Nanobody mutations against an archaeal NAC domain

The binder covers a methionine-rich helical stretch and the neighbouring strands of its target, the NAC-A/B domain of nascent polypeptide-associated complex protein from Methanosarcina acetivorans. All structures and outcomes here are computed, and none is measured.

Target sequence: GMNPAKMKQMMKQMGIDVKELKDVKEVIIKTADSNIVIENANVTIMTVQGSETYQIVGDAKEVPKSLEI

Starting nanobody: EVQLLESGGGLVQAGDSLRLSCAASGRTSGIDYMGWFRQAPGKEREFVAAIPLRSGTTYYADSVKGRFTISRDNAKNTVYLQMNSLKPEDTAIYYCAALSINLGAFSLFGRVNFYWGQGTQVTVSS

A model of the two together, with the target as the first chain:
Amino acid sequence: GMNPAKMKQMMKQMGIDVKELKDVKEVIIKTADSNIVIENANVTIMTVQGSETYQIVGDAKEVPKSLEI
Amino acid sequence: EVQLLESGGGLVQAGDSLRLSCAASGRTSGIDYMGWFRQAPGKEREFVAAIPLRSGTTYYADSVKGRFTISRDNAKNTVYLQMNSLKPEDTAIYYCAALSINLGAFSLFGRVNFYWGQGTQVTVSS
């Protein structure tokens, strides 16, 4: 099949960008009740016509929101 | 499975116009883009034009901007390439392409599939 570099080039000419985000230490998803912390995440960003989609792979831990004094 | 059928190629003189058509059939509901690529003898296949099927925002290679226009018939899953002011360097086999992007949960980076037609010859004589 087509090699990945050529496929990525052809996609970029069609307005599709795929980027792997390097050196991500953690991803924090904040919700009303808790935080989801994903350590050692591999993050890929696909941009299609200006819209970004994030694919996140890693070890997820749910951390309740702390009530601080 | 997607099948692509090109038509409209031929022999024309420099300065002439030609219109290519590409009809998609089969499992077309998953197609996100349709477009055109071309391959001249001894060269790598190169991008010509593309149109995302939802937005319709067109993309063109620099070498064809202002001369070629991609358009779409939404009702027929058909795209067209209007080629004006043709030059001998436009001589190539023109391939219709469809692109399917699947960002499903089981995909590590998303799934991108290209589907290709058999190609139609365009020859531009001086």

Numbering runs sequentially along each chain, without an antibody scheme. Residues belong to the binder unless marked as the target's. Each design is built on and compared with the current lead, initially the starting nanobody.

1. Q: What does S55R in CDR2 do? A: Predicted stability is about the same, and the mutation is dropped. Serine hydrogen-bonds to target Q49, while arginine finds no lasting partner. The pose shifts and T57 takes up a hydrogen bond to target Q49, which may offset the loss.

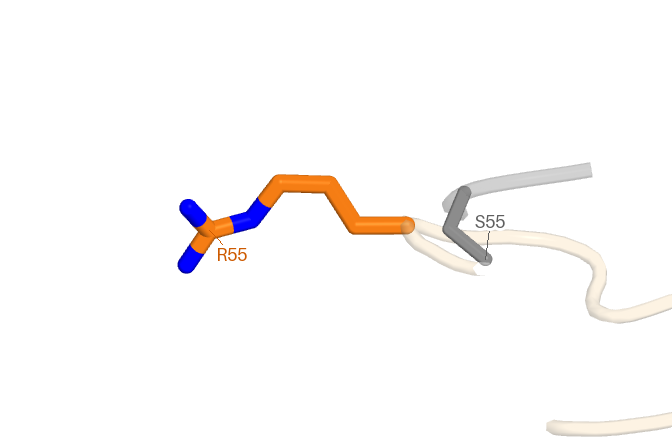
S55R, with the old binder laid onto the new pose, the old side chain gray and the new orange; target residues, elsewhere blue, are too distant to draw. Dashes in these pictures mark polar contacts in a single prediction; the discussion ignores those that don't recur across predictions.

2. Q: How does Y59W+L103Y fare? A: It is expected to be a weaker binder and is set aside. In the current lead, Y59 of CDR2 rests against target M14 and G15, and L103 of CDR3 against target T53. The variant cannot be placed reliably, so contacts do not show whether either larger ring is responsible.

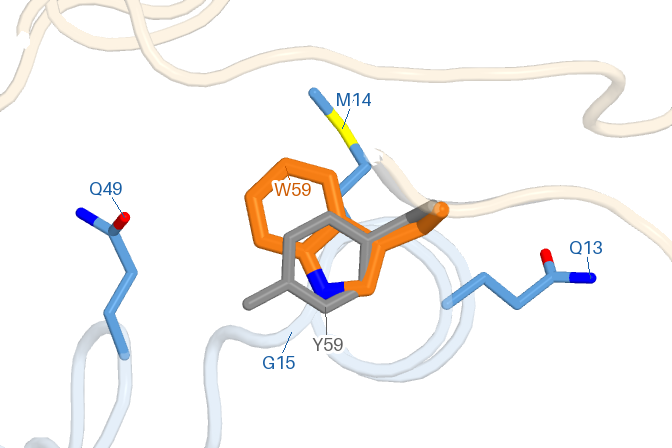
Y59W laid onto the earlier pose, beside target Q13, M14, G15 and Q49.

3. Q: What about Y33R+R111L? A: The pair is predicted to stabilize the complex and becomes the current lead. In CDR1, R33 keeps tyrosine's packing against target M14 and I16, loses target V48, and donates a hydrogen bond to the backbone of target M14. In CDR3, L111 meets target M46, where arginine had no steady contact. Either gain could outweigh the lost backbone hydrogen bond between R45 and target K6.

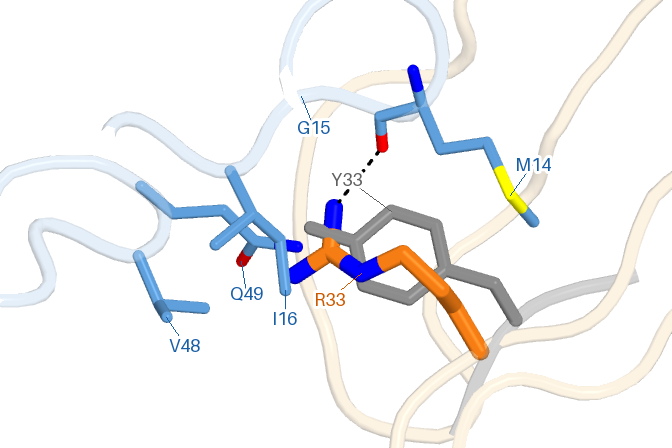
Y33R with target M14, G15, I16, V48 and Q49.

4. Q: What follows from R33K+F106E+F114Y? A: A much weaker binder is expected, with no dependable pose. Lysine may not reproduce R33's hydrogen bond. In CDR3, glutamate puts charge where F106 meets target V57, and tyrosine adds a hydroxyl where F114 lies among target M7, M10, M11 and M14. Any of these could contribute.

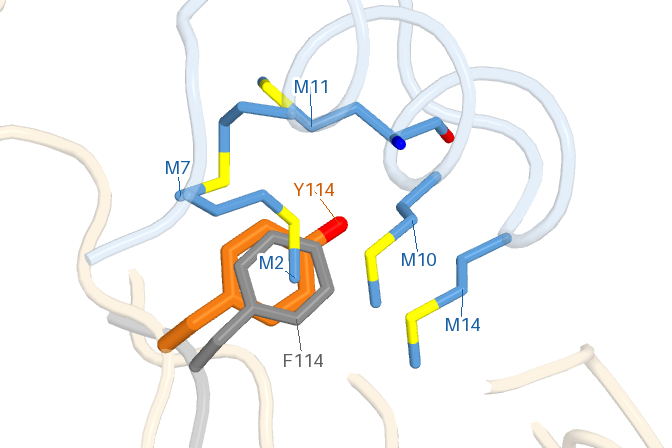
F114Y with target M2, M7, M10, M11 and M14.

5. Q: How does T57S+Y59H+F114L compare? A: Expected binding hardly changes, so the current lead stays. S57 loses a faint touch on target Q49, H59 keeps target G15 but loses target M14, and L114 retains only target M7 and M10. New packing of L99 on target M11 and I101 on target V48 may compensate.

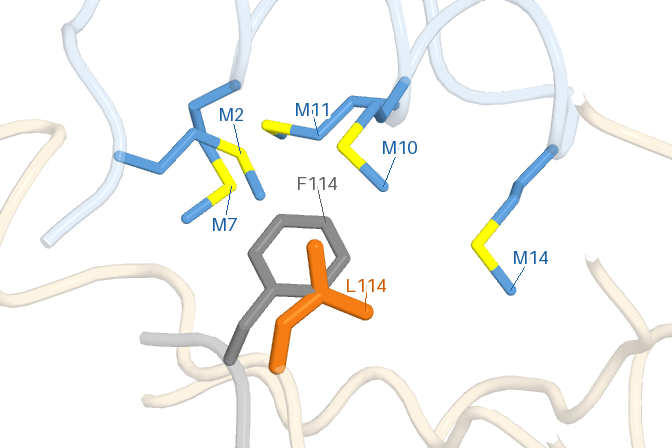
F114L with target M2, M7, M10, M11 and M14.

6. Q: What happens with G35S+I101M+G104S? A: These mutations are predicted to destabilize the complex. Beforehand, G35 in CDR1 grazes target M14, while in CDR3 I101 packs against target M46 and G104 brushes target Q55. The new pose is uncertain; replacing the glycines may cost room or backbone freedom.

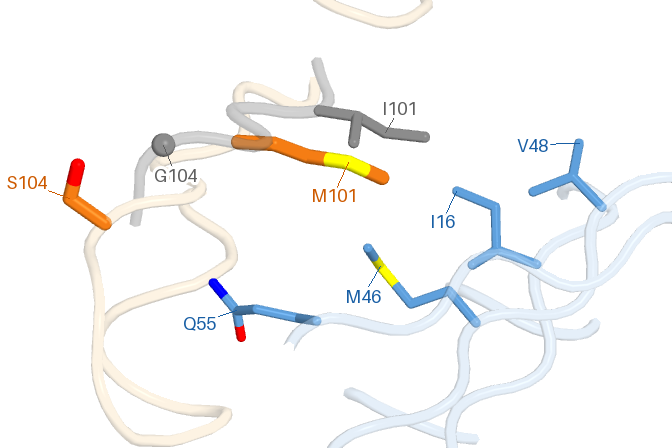
I101M and G104S with target I16, M46, V48 and Q55.

7. Q: What does F106W+L111Y do in CDR3? A: It leaves predicted stability about level and is not kept. Position 106 trades packing on target V57 for a backbone hydrogen bond to target Q55, and Y111 covers target M46 as leucine does. The extra aromatic bulk brings no evident benefit.

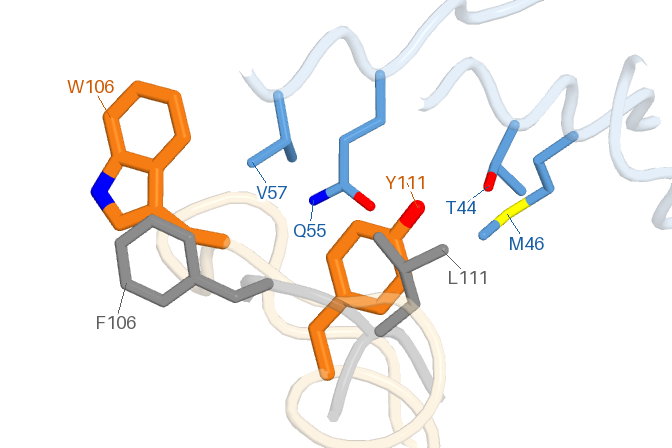
F106W and L111Y with target T44, M46, Q55 and V57.

8. Q: And L99R+S107E+L108E in the same loop? A: This set is predicted to destabilize the complex severely, and no trustworthy pose emerges. In the current lead, L99 lies against target M14 and I16, S107 skims target Q55, and L108 meets target K8 and V18. Burying charges in place of the leucines is plausibly costly.

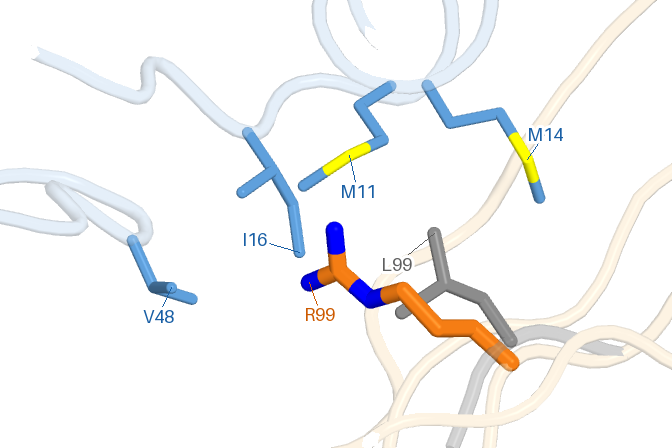
L99R laid onto the earlier pose, beside target M11, M14, I16 and V48.

9. Q: What comes of L103N+A105W? A: Neither a stronger nor a weaker binder is expected, and the current lead stands. N103 loses light contact with target M46 and Q55, W105 loses alanine's backbone hydrogen bond to target Q55, and L111 leaves target M46. The contacts do not explain why these CDR3 losses are tolerated.

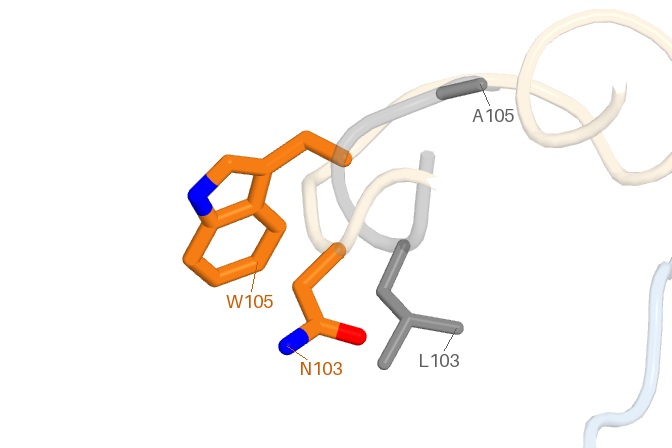
L103N and A105W, with the old binder laid onto the new pose and no target residue near enough to draw.

10. Q: How does L108I+L111D fare? A: Modelled stability is essentially unchanged, and neither mutation is kept. Position 108 gives up target K8 and V18 for a glancing contact with target Q55, and D111 leaves target M46. F109 also loses target P4 and M7, while I101 gains target I16. Leucine's packing at 111 appears dispensable.

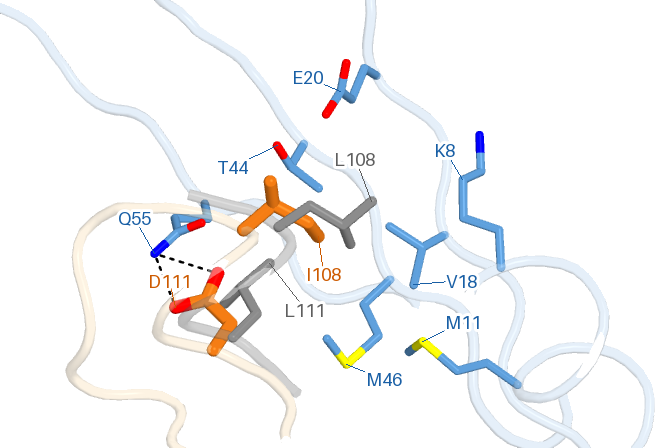
L108I and L111D with target K8, M11, V18, E20, T44, M46 and Q55.

11. Q: What does G35M do alone? A: It is predicted to destabilize the complex greatly. Glycine sits just within reach of target M14, and with methionine the binder has no reliable placement. The likely reason is that a side chain here fills space needed by target M14 or by neighbouring binder residues.

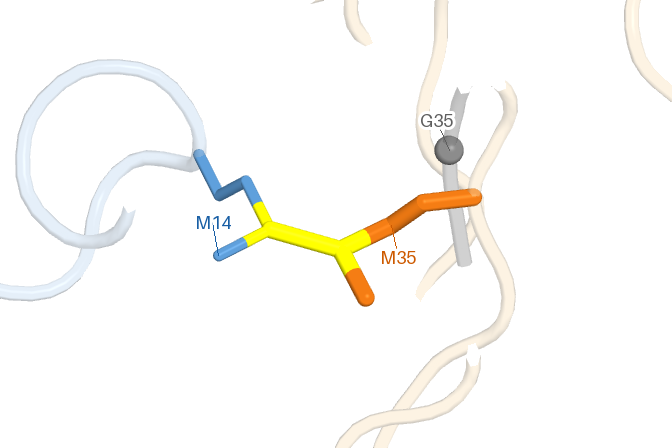
G35M with target M14.

12. Q: What about P52A+L103Y+V112F? A: This design is expected to be a stronger binder and becomes the current lead. In CDR3, F112 extends valine's contact with target M11 to target V18 and M46, and Y103 packs against target M46, which leucine only grazes. Position 52 in CDR2 makes no steady contact either way. G104 gains a backbone hydrogen bond to target Q55, while E44 loses its salt bridge to target K6. Fuller hydrophobic coverage may explain the gain, though no mutation is isolated.

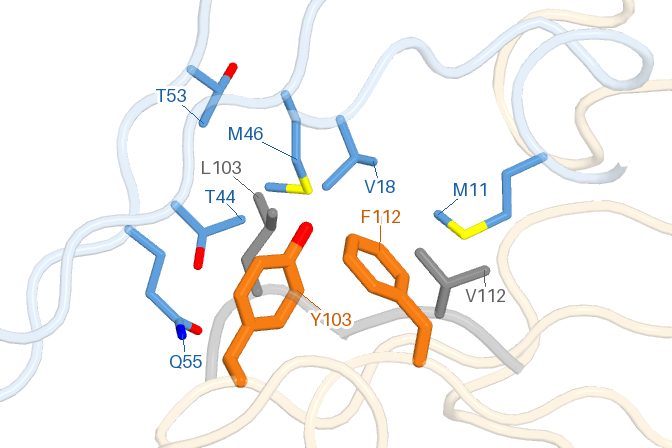
L103Y and V112F with target M11, V18, T44, M46, T53 and Q55.

13. Q: What is the effect of A50V+L99K? A: Predicted binding is far weaker, and the pose is unresolved. In the current lead, A50 of CDR2 touches target M14 and L99 touches target M11. Valine may crowd the first site, or lysine may bring charge into the nonpolar second.

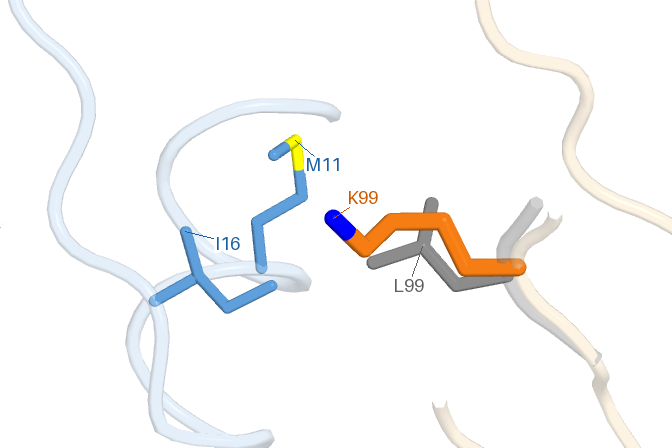
L99K laid onto the earlier pose, beside target M11 and I16.

14. Q: How does R54K in CDR2 compare? A: The complex is predicted to be about as stable, so arginine stays. Neither side chain holds a contact with the target, and the swap preserves the charge.

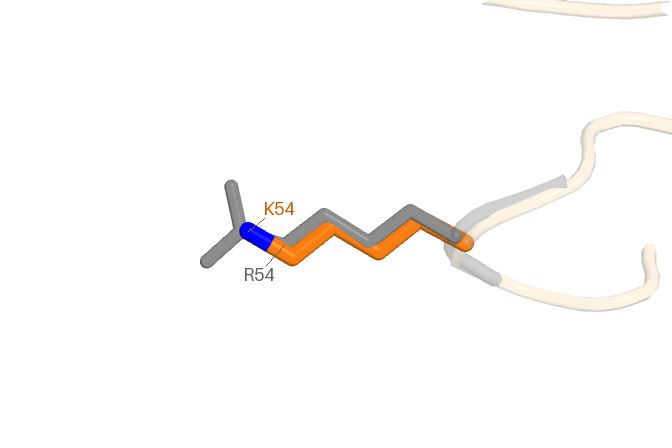
R54K, with no target residue close enough to draw.

15. Q: What happens with R33V+G35V+L99W? A: It is expected to be a far weaker binder, with no credible pose. Valine cannot supply R33's side-chain hydrogen bond to target M14. V35 and W99 add bulk where glycine and leucine adjoin target M14 and M11, respectively. Given G35M, crowding at 35 might suffice.

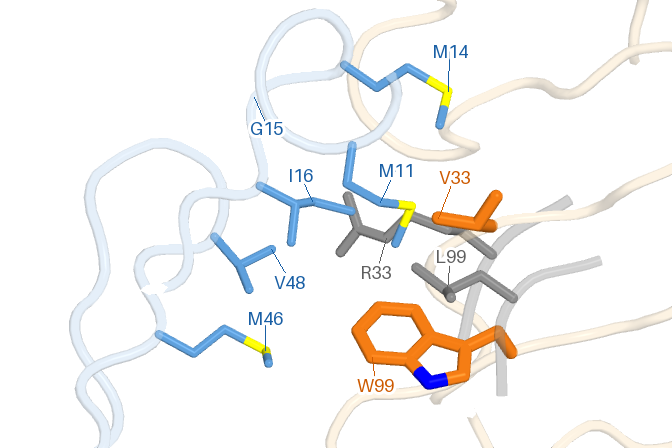
R33V and L99W with target M11, M14, G15, I16, M46 and V48.

16. Q: What does F106A do in CDR3? A: It is predicted to stabilize the complex and is carried into the current lead. Alanine keeps phenylalanine's contact with target V57 and adds target N42. A small side chain may let the loop settle closer to the strands, consistent with tryptophan bringing no gain in design 7.

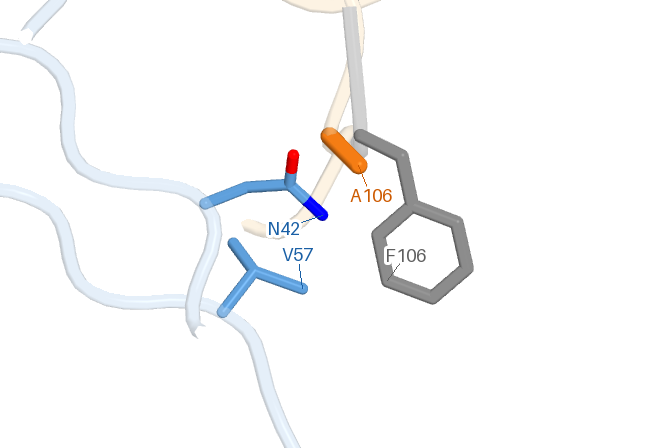
F106A with target N42 and V57.

17. Q: How does G35R+Y103F+L111G fare? A: The mutations are predicted to destabilize the complex sharply, leaving its pose undetermined. Arginine adds bulk and charge beside target M14, F103 drops the hydroxyl from a ring resting on target M46, and glycine removes a side chain that now lies against target T44 and Q55. G35M makes position 35 the main suspect, without excluding the others.

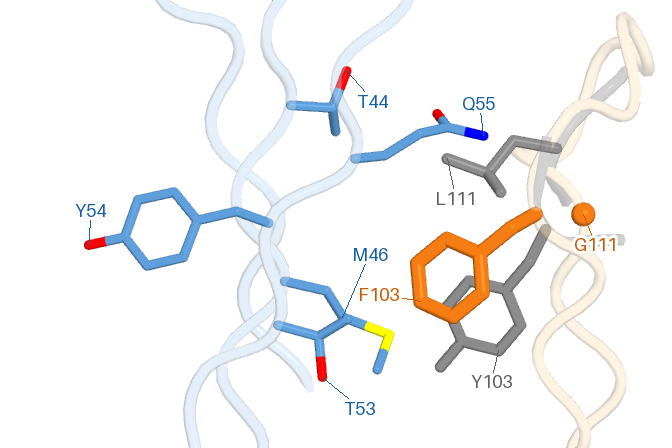
Y103F and L111G with target T44, M46, T53, Y54 and Q55.

The best overall is design 16, which carries Y33R+P52A+L103Y+F106A+R111L+V112F. It is expected to be a much stronger binder than the start, although its modelled interface is only moderately confident.

Final sequence: EVQLLESGGGLVQAGDSLRLSCAASGRTSGIDRMGWFRQAPGKEREFVAAIALRSGTTYYADSVKGRFTISRDNAKNTVYLQMNSLKPEDTAIYYCAALSINYGAASLFGLFNFYWGQGTQVTVSS

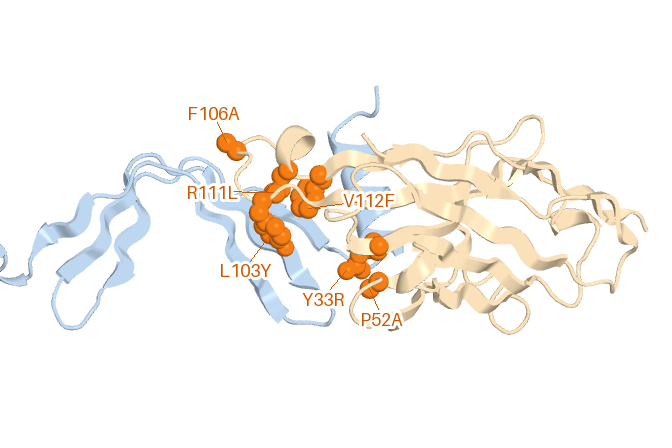
The final complex, with the target pale blue, the binder pale orange and side chains that differ from the start as orange spheres.

The predictions favor a largely hydrophobic surface over the target's methionines. Framework F37, F47 and W116, together with A50, Y59, L99, L108, F109 and F114, cover the helical stretch, and R33 hydrogen-bonds to the backbone of target M14. On the strands, the favored combination has aromatic rings at 103 and 112 against target M46, a small side chain at 106, and backbone hydrogen bonds from G104 and A105 to target Q55. Positions 54, 55 and 111 appear more tolerant.

The predictions also favor keeping glycine at 35 and leucine at 99. Every design that replaces either is expected to be a weaker binder, though only G35M is tested alone. A side chain at 35, and charge or extra bulk at 99, are the changes most worth avoiding.